# Shaping a nanobody against pyridoxine/pyridoxamine 5'-phosphate oxidase

The target is pyridoxine/pyridoxamine 5'-phosphate oxidase from Janthinobacterium sp., an enzyme that makes the active form of vitamin B6.

Target sequence: MSIADIRTDYTQAKLSELDTDPDPVAQFAKWFGEALRAEVPEPNAMSVSTVAANGRPSSRILLIKDFDQRGFTWFTNYESRKGQELAQNPHAALLFHWIPLEREVRIEGRVERVSSAESEQYFQSRPVKSRLSALASSQSHPVADRTALEAQYAKVEAQYGEHPPRPEHWGGYRLKPDYIEFWQGRASRLHDRIVYSLDKEGKWQRHRLQP

Starting nanobody, 126 residues: QVQLVESGGGLVQAGGSLRLSCAASGRTSGIKYMGWYRQAPGKQRELVAAIYPSLPPIYGDFVKGRFTISRGNAKNTVYLQMNSLSVEDTAVYYCAANHLQVFTGGKDSLAEISYWGQGTQVTVSS

Folding the sequences together gives this model.
């Protein structure tokens, strides 16, 4: 079976609230596995939208690093624009767009920093070169050329070898979802939208939205 | 730190079977990704199979249903059952593990792997 055949099979599949997992994180895991099998490029790439205190939105592409029942986790520089906005308004939206499957997943919720211990554990589990790169980047001003960044990397490597410390402002965020929407495009353009909303008792409710 | 030890490699006739195992030790709590990669002489290391906590296993295209990845009862062991082996399966097979899930396939996944085993040779004779 070719990749084109696999992608065609998924775009012809129906999305029904009776056929989805009652747990939206399990349903996300199912769709993520299908994106991997279909060789969707960068299936872990997501748009992350944040909102400044004055109501102005901004967004950027990030890579999801983990997800489970606690939420959706990524690691970044806390001092970035998104970090500053999350400090003032801890709500974000995530969008996964798997174009070859005509699928989207839209996730909303409250974001918190993961613990310093959790950030440290994840940092120390990364390959040494990745840890050196993170440290080198945190010590550099945004400079115009790659030569300066490569020089900073070499400097950090000479100084720390195989034991670079975690940069102070490097760490994890976790979005705790309270809204997740699965969107499946259809040839008829009457696409399927199944939404999970967390109710006041903390239970997920599923329903279909109009196209 | 995590250490990975492969075993089960060796010489096998074409059409035969082998079962590889990989035991993880050390700080194994929180490992989310385990997988098998292989490298033939002069070629790039390539994904054979990967297992996730809550996703179906994934396999390289060349596997074609011949190999099965599974997790042992002790949670820190992963197996690769290899059936219908051919000469083209001759390679060093490496166990891989990561505390973060590895969400990219192919050669891009290599850059995200934190722990590698030392490898076990599989040789398929005609």
């Amino acid at each position: 079976m070719s990749i084109a055949d696999i992608r065609t099979d998924y775009t012809q599949a129906k999305l029904s609230e009776l056929d989805t997992d009652p747990d939206p994180v399990a349903q996300f895991a199912k769709w993520f596995g299908e994106a991997l099998r279909a060789e969707v490029p960068e299936p872990n790439a997501m748009s992350v939208s944040t909102v400044a205190a004055n109501g102005r939105p901004s967004s950027r592409i990030l890579l999801i690093k983990d997800f489970d029942q606690r939420g959706f986790t990524w690691f970044t520089n806390y001092e970035s624009r998104k970090g500053q906005e999350l400090a003032q308004n801890p709500h974000a939206a995530l969008l996964f767009h798997w174009i070859p499957l005509e699928r989207e997943v839209r996730i909303e919720g409250r974001v918190e920093r993961v613990s310093s211990a959790e950030s440290e554990q994840y940092f120390q589990s990364r390959p040494v070169k990745s840890r050196l790169s993170a440290l080198a980047s945190s010590q550099s001003h945004p400079v115009a050329d790659r030569t300066a960044l490569e020089a900073q990397y070499a400097k950090v490597e000479a100084q720390y070898g195989e034991h670079p410390p975690r940069p102070e402002h490097w760490g994890g965020y976790r979005l705790k979802p309270d809204y997740i929407e699965f969107w499946q495009g259809r040839a008829s353009r009457l696409h399927d939208r199944i939404v999970y909303s967390l109710d006041k008792e903390g239970k997920w409710q599923r329903h279909r939205l109009q196209p | 730190q995590v250490q990975l030890v492969e075993s089960g490699g060796g010489l096998v006739q074409a059409g035969g079977s082998l079962r590889l195992s990989c035991a993880a030790s050390g700080r194994t709590s929180g490992i989310k990704y385990m997988g098998w990669y292989r490298q033939a002489p002069g070629k790039q290391r390539e994904l054979v199979a990967a297992i996730y906590p809550s996703l179906p296993p994934i396999y390289g295209d060349f596997v074609k249903g011949r190999f099965t990845i599974s997790r042992g009862n002790a949670k820190n062991t992963v197996y690769l059952q290899m059936n219908s082996l051919s000469v083209e399966d001759t390679a060093v097979y490496y166990c891989a593990a990561n505390h973060l899930q590895v969400f990219t396939g192919g050669k891009d996944s290599l850059a995200e792997i934190s722990y590698w085993g030392q490898g076990t040779q599989v040789t398929v004779s005609s």

The site takes in a target helix bearing A29, F32 and L36, a strand from K65 to D68, nearby loop residues such as N44 and I64, and another helix bearing Q121, Y122 and S125. Numbering is sequential along each chain, with no antibody scheme applied.

All structures and binding changes here are computed, and none has been checked by experiment. Each variant is built from, and compared with, the best design so far, called the incumbent. Mutations always belong to the binder.

## CDR3 and its neighboring loops

In CDR3, binder F103 nestles among target F32, N44, I64, K65 and F67. What happens when F103E replaces its ring with an acid?

Prediction: The mutation is expected to reduce affinity, and the variant has no reliable placement on the target. A charge is probably costly to bury among these largely nonpolar neighbors.

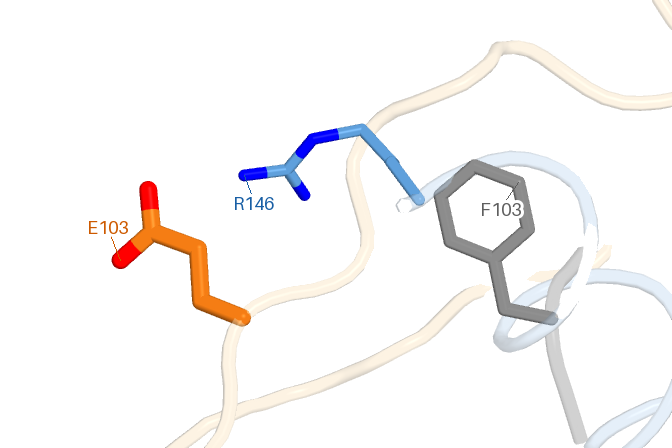
F103E near target R146, with the old binder overlaid on the new pose; close-ups show old side chains in gray, new ones in orange and target residues in blue. In every panel, a dashed line is a polar contact in that particular model; the description keeps to bonds found in a majority of the models.

How does a polar ring fare there? F103H comes with T104H, where threonine grazes target N44, and R27N, at a CDR1 position without a lasting partner.

Prediction: This variant is expected to be a weaker binder, and its pose is uncertain. Histidine may suit the greasy patch poorly, but the three effects cannot be separated.

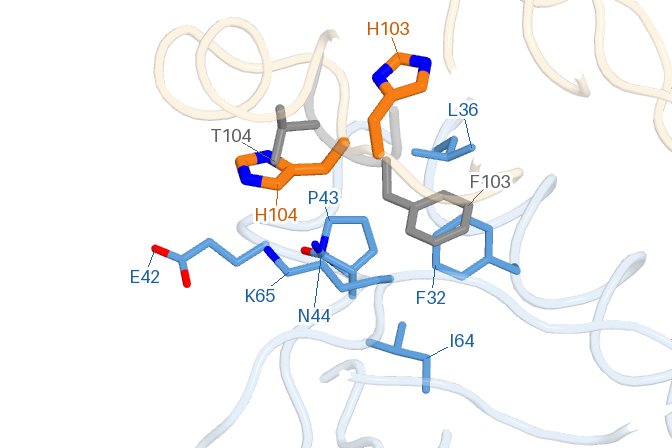
F103H and T104H with target F32, L36, E42, P43, N44, I64 and K65.

Binder S114 rests against target S125 and hydrogen-bonds to its backbone. What does S114Y do?

Prediction: The change is computed to be unfavorable. No dependable pose emerges, so crowding by the much larger ring is only a possible explanation.

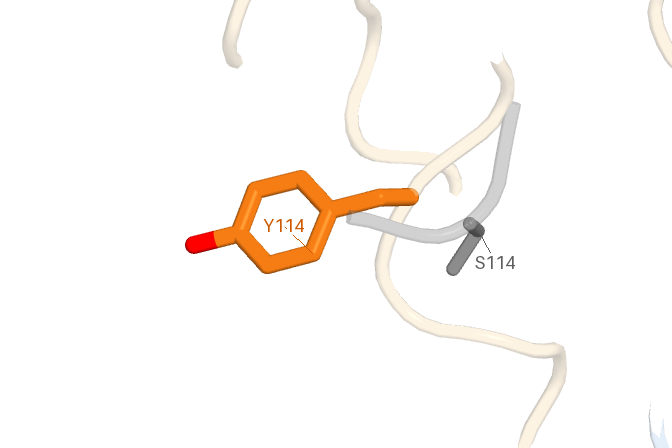
S114Y, with the old binder overlaid on the new pose and no target residue near enough to draw.

Suppose F103S removes the ring from the patch around target F32 and F67, while Y52M replaces a tyrosine that brushes target L36 and R27Q alters the unengaged arginine. Which way does binding move?

Prediction: Predicted binding is about unchanged, and the starting design remains the incumbent. Without a trustworthy pose, contacts cannot explain why losing the ring is tolerated here.

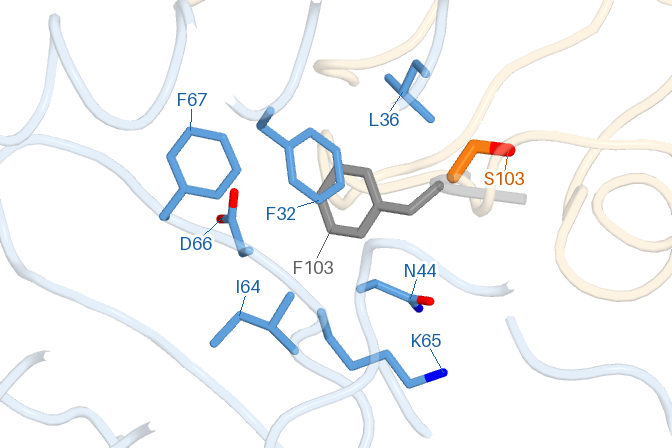
F103S amid target F32, L36, N44 and I64 through F67.

Binder K32 forms salt bridges with target D66 and D68, though it lies near the like-charged target R70. Binder Q101 hydrogen-bonds to target D66, and binder S54 skims target A29. What follows from K32Y, S54L and Q101F together?

Prediction: The trio is expected to reduce affinity, and the binding geometry is unresolved. Removing both polar partners of target D66 may be responsible, although no single mutation can be blamed.

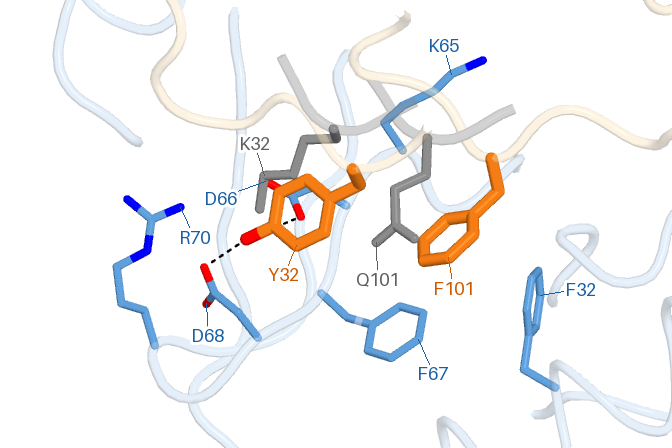
K32Y and Q101F beside target F32, K65 through D68, and R70.

## The ends of CDR3

Binder N98 makes glancing contact with target S125, as binder I113 does with target P127. How do N98P and I113F fare?

Prediction: Predicted binding is reduced, with no clear docking arrangement. Proline might distort the base of the loop, or the aromatic ring might fit badly.

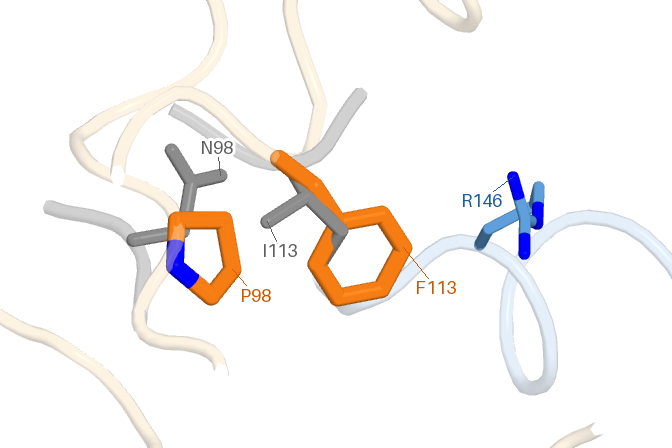
N98P and I113F with target R146, the old binder overlaid on the new pose.

What about I113W, at that same light contact with target P127, paired with Y115N, where tyrosine just reaches target S125?

Prediction: The pair is computed to be unfavorable, and the nanobody cannot be placed with confidence. Such faint original contacts explain little; these residues may instead help shape CDR3.

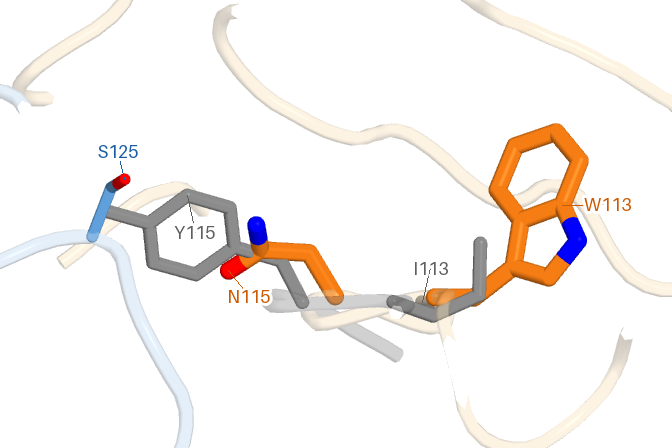
I113W and Y115N with target S125.

## Around target F32 and F67

Binder L100 lies against target K65, F75 and Y122, while binder F103 occupies the patch around target F32 and F67. What comes of L100K with F103L?

Prediction: Expected affinity stays about level, so neither mutation is kept. Binder L103 retains the ring's partners except target N44, and binder K100 meets target Y122 and R126. Elsewhere, binder I58 gains target G33 and R37, while the salt bridge to target D68 disappears. Leucine appears a workable substitute at 103, though gains and losses may be cancelling.

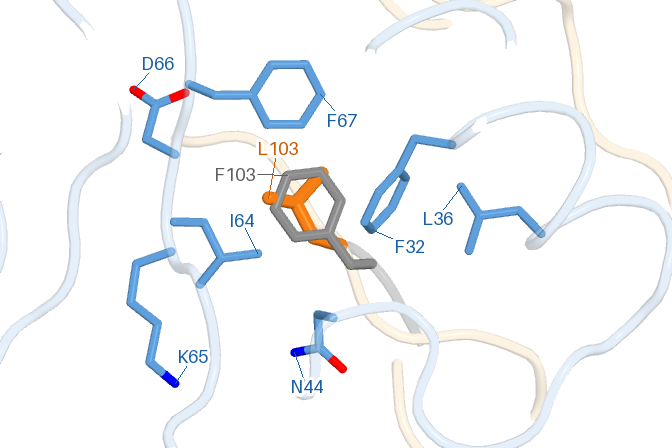
F103L among target F32, L36, N44 and I64 through F67.

In CDR2, binder S54 only brushes target A29. What is the effect of enlarging it with S54Y?

Prediction: Predicted binding is essentially unchanged, and the incumbent stands. The tyrosine leans on target A29 and the pose shifts, adding CDR2 contacts with target G33, L36 and R37. Those gains may be offset as binder Q101 loses its hydrogen bond to target D66 and binder F103 leaves target F32.

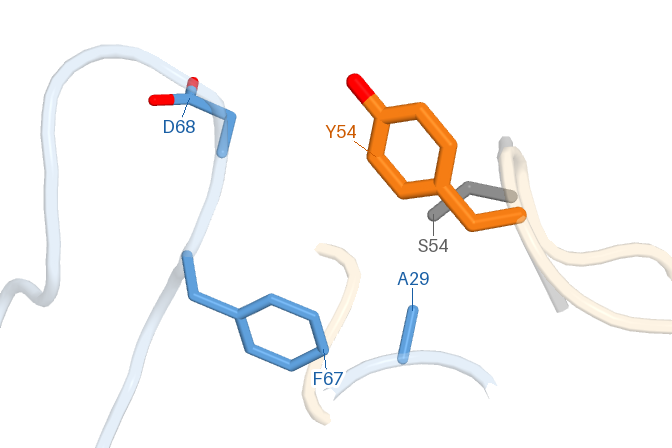
S54Y with target A29, F67 and D68.

## The target's helices

Binder H99 sits against target S125. How does H99Y compare?

Prediction: The mutation is expected to enhance affinity, and this variant becomes the incumbent. Tyrosine keeps target S125 and also reaches target Q121, one helical turn away. The longer aromatic side chain probably covers more of the helix face.

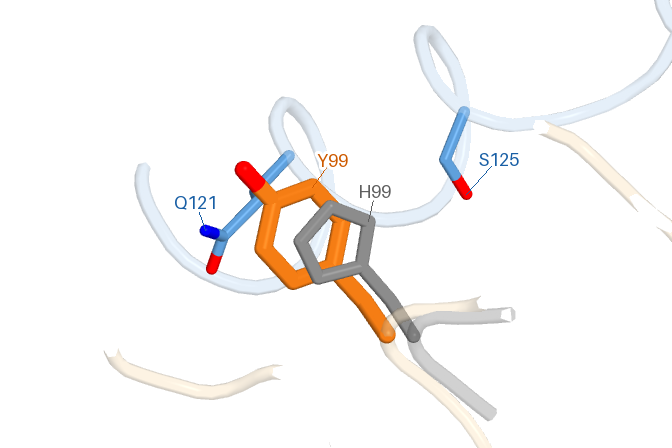
H99Y beside target Q121 and S125.

In this incumbent, binder I58 contacts target L36. Does moving the side chain's branch point through I58L matter?

Prediction: Predicted binding is improved, so I58L is carried forward with H99Y. The leucine has no persistent target contact in this model, leaving the gain unexplained.

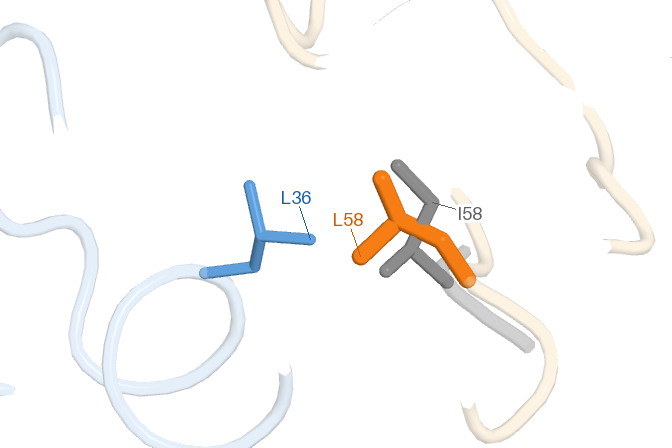
I58L with target L36.

Binder S54 now lightly touches target A29 and F67, binder L55 lies on target A29 and F32, and binder S114 still hydrogen-bonds to the backbone of target S125. What do S54I, L55I and S114A do together?

Prediction: This variant is expected to be a much stronger binder, and all three mutations enter the incumbent. Binder I54 settles against target A29 and F67, binder I55 against target F32 and F67, and binder A114 stays on target S125 without the hydrogen bond. Binder S29 gains a backbone hydrogen bond to target Q121. Meanwhile, binder V102 takes over target F32 and N44 as binder F103 withdraws. Better nonpolar coverage of target F67 is a plausible cause, but the credit belongs to the set.

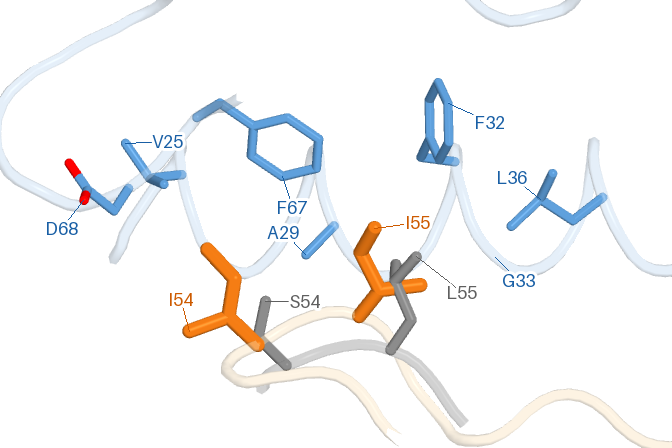
S54I and L55I with target V25, A29, F32, G33, L36, F67 and D68.

## The target's strand and adjoining patch

Binder F103 is left grazing target L36, and binder K107 and L110 have no regular target partners. What results from F103L, K107E and L110I?

Prediction: The combination is computed to be roughly neutral and is set aside. Binder L103 reaches target F32, I64, K65 and F67, while the other two remain unengaged. Binder S29 and Y99 both lose target Q121, perhaps balancing the gain.

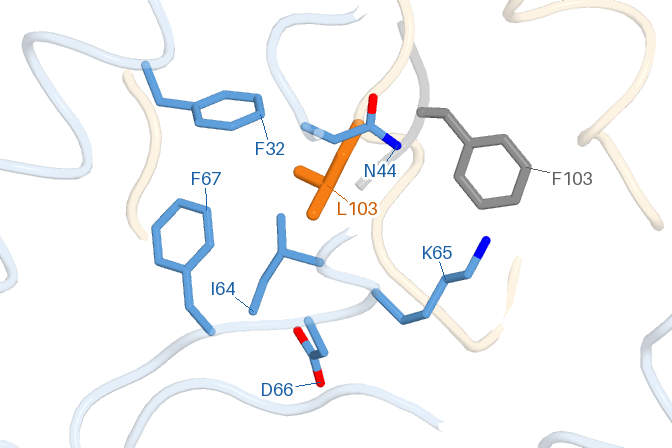
F103L with target F32, N44 and I64 through F67.

Binder K32 still bridges target D66 and D68, close to target R70. What if K32G deletes the side chain?

Prediction: Predicted binding is about the same, and the incumbent keeps its lysine. Glycine makes no stable target contact, while binder Y99 gains a hydrogen bond to target Q121 and contact with target Y122. These may compensate, or repulsion from target R70 may limit what the salt bridges are worth.

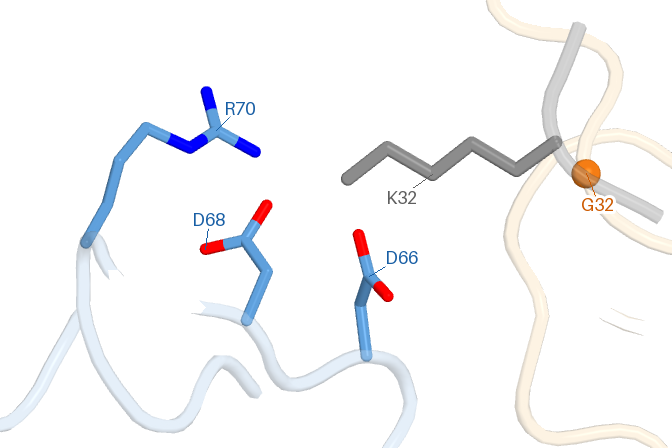
K32G with target D66, D68 and R70.

With binder F103 only skimming target L36 and binder G105 lacking a consistent partner, how does F103L fare alongside G105V?

Prediction: The pair is expected to enhance affinity, and both are kept. Binder L103 fits among target F32, N44, I64, K65 and F67 as binder V102 gives way, and binder V105 covers target L36. Because the earlier F103L combinations are neutral, valine or its cooperation with leucine may make the difference, but neither mutation is tested alone.

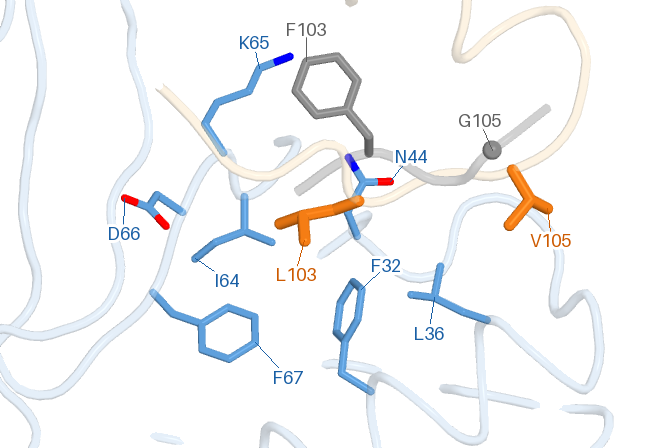
F103L and G105V with target F32, L36, N44 and I64 through F67.

## What this target wants

The best design overall carries S54I, L55I, I58L, H99Y, F103L, G105V and S114A. It is expected to be a far stronger binder than the start, and its interface is modelled with confidence.

Final sequence: QVQLVESGGGLVQAGGSLRLSCAASGRTSGIKYMGWYRQAPGKQRELVAAIYPIIPPLYGDFVKGRFTISRGNAKNTVYLQMNSLSVEDTAVYYCAANYLQVLTVGKDSLAEIAYWGQGTQVTVSS

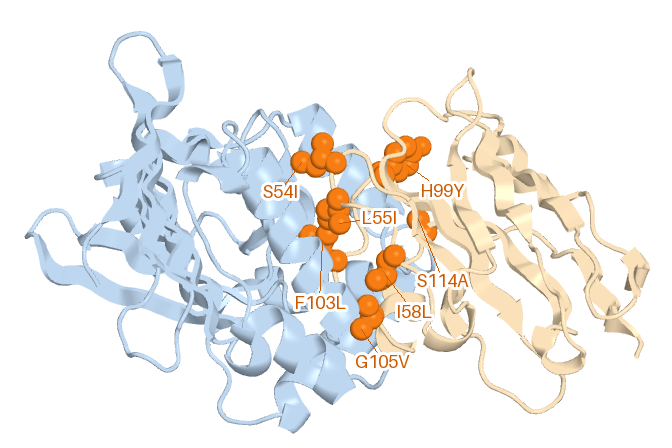
The whole final complex, with the target pale blue, the binder pale orange and side chains that differ from the start as orange spheres.

The predictions favor branched, nonpolar side chains across the target's hydrophobic surface. Binder I54 and I55 cover target A29 and F67, binder L103 fills the patch around target F32 and I64, and binder V105 meets target L36, as does binder L58 in the final model. At the other helix, they favor tyrosine at binder 99, spanning target Q121 and S125, and a small residue at binder 114.

Along the strand, binder L100 contacts target K65 and D66 as well as target F75 and Y122, and binder Q101 hydrogen-bonds to target D66 and the backbone of target F67. The salt bridges of binder K32 persist but appear dispensable.

The predictions disfavor an acid at binder 103 and tyrosine at 114. Less certainly, because the mutations come in groups, they also argue against histidines at 103 and 104, aromatics at both 32 and 101, and remodelling the ends of CDR3 with large rings at 113.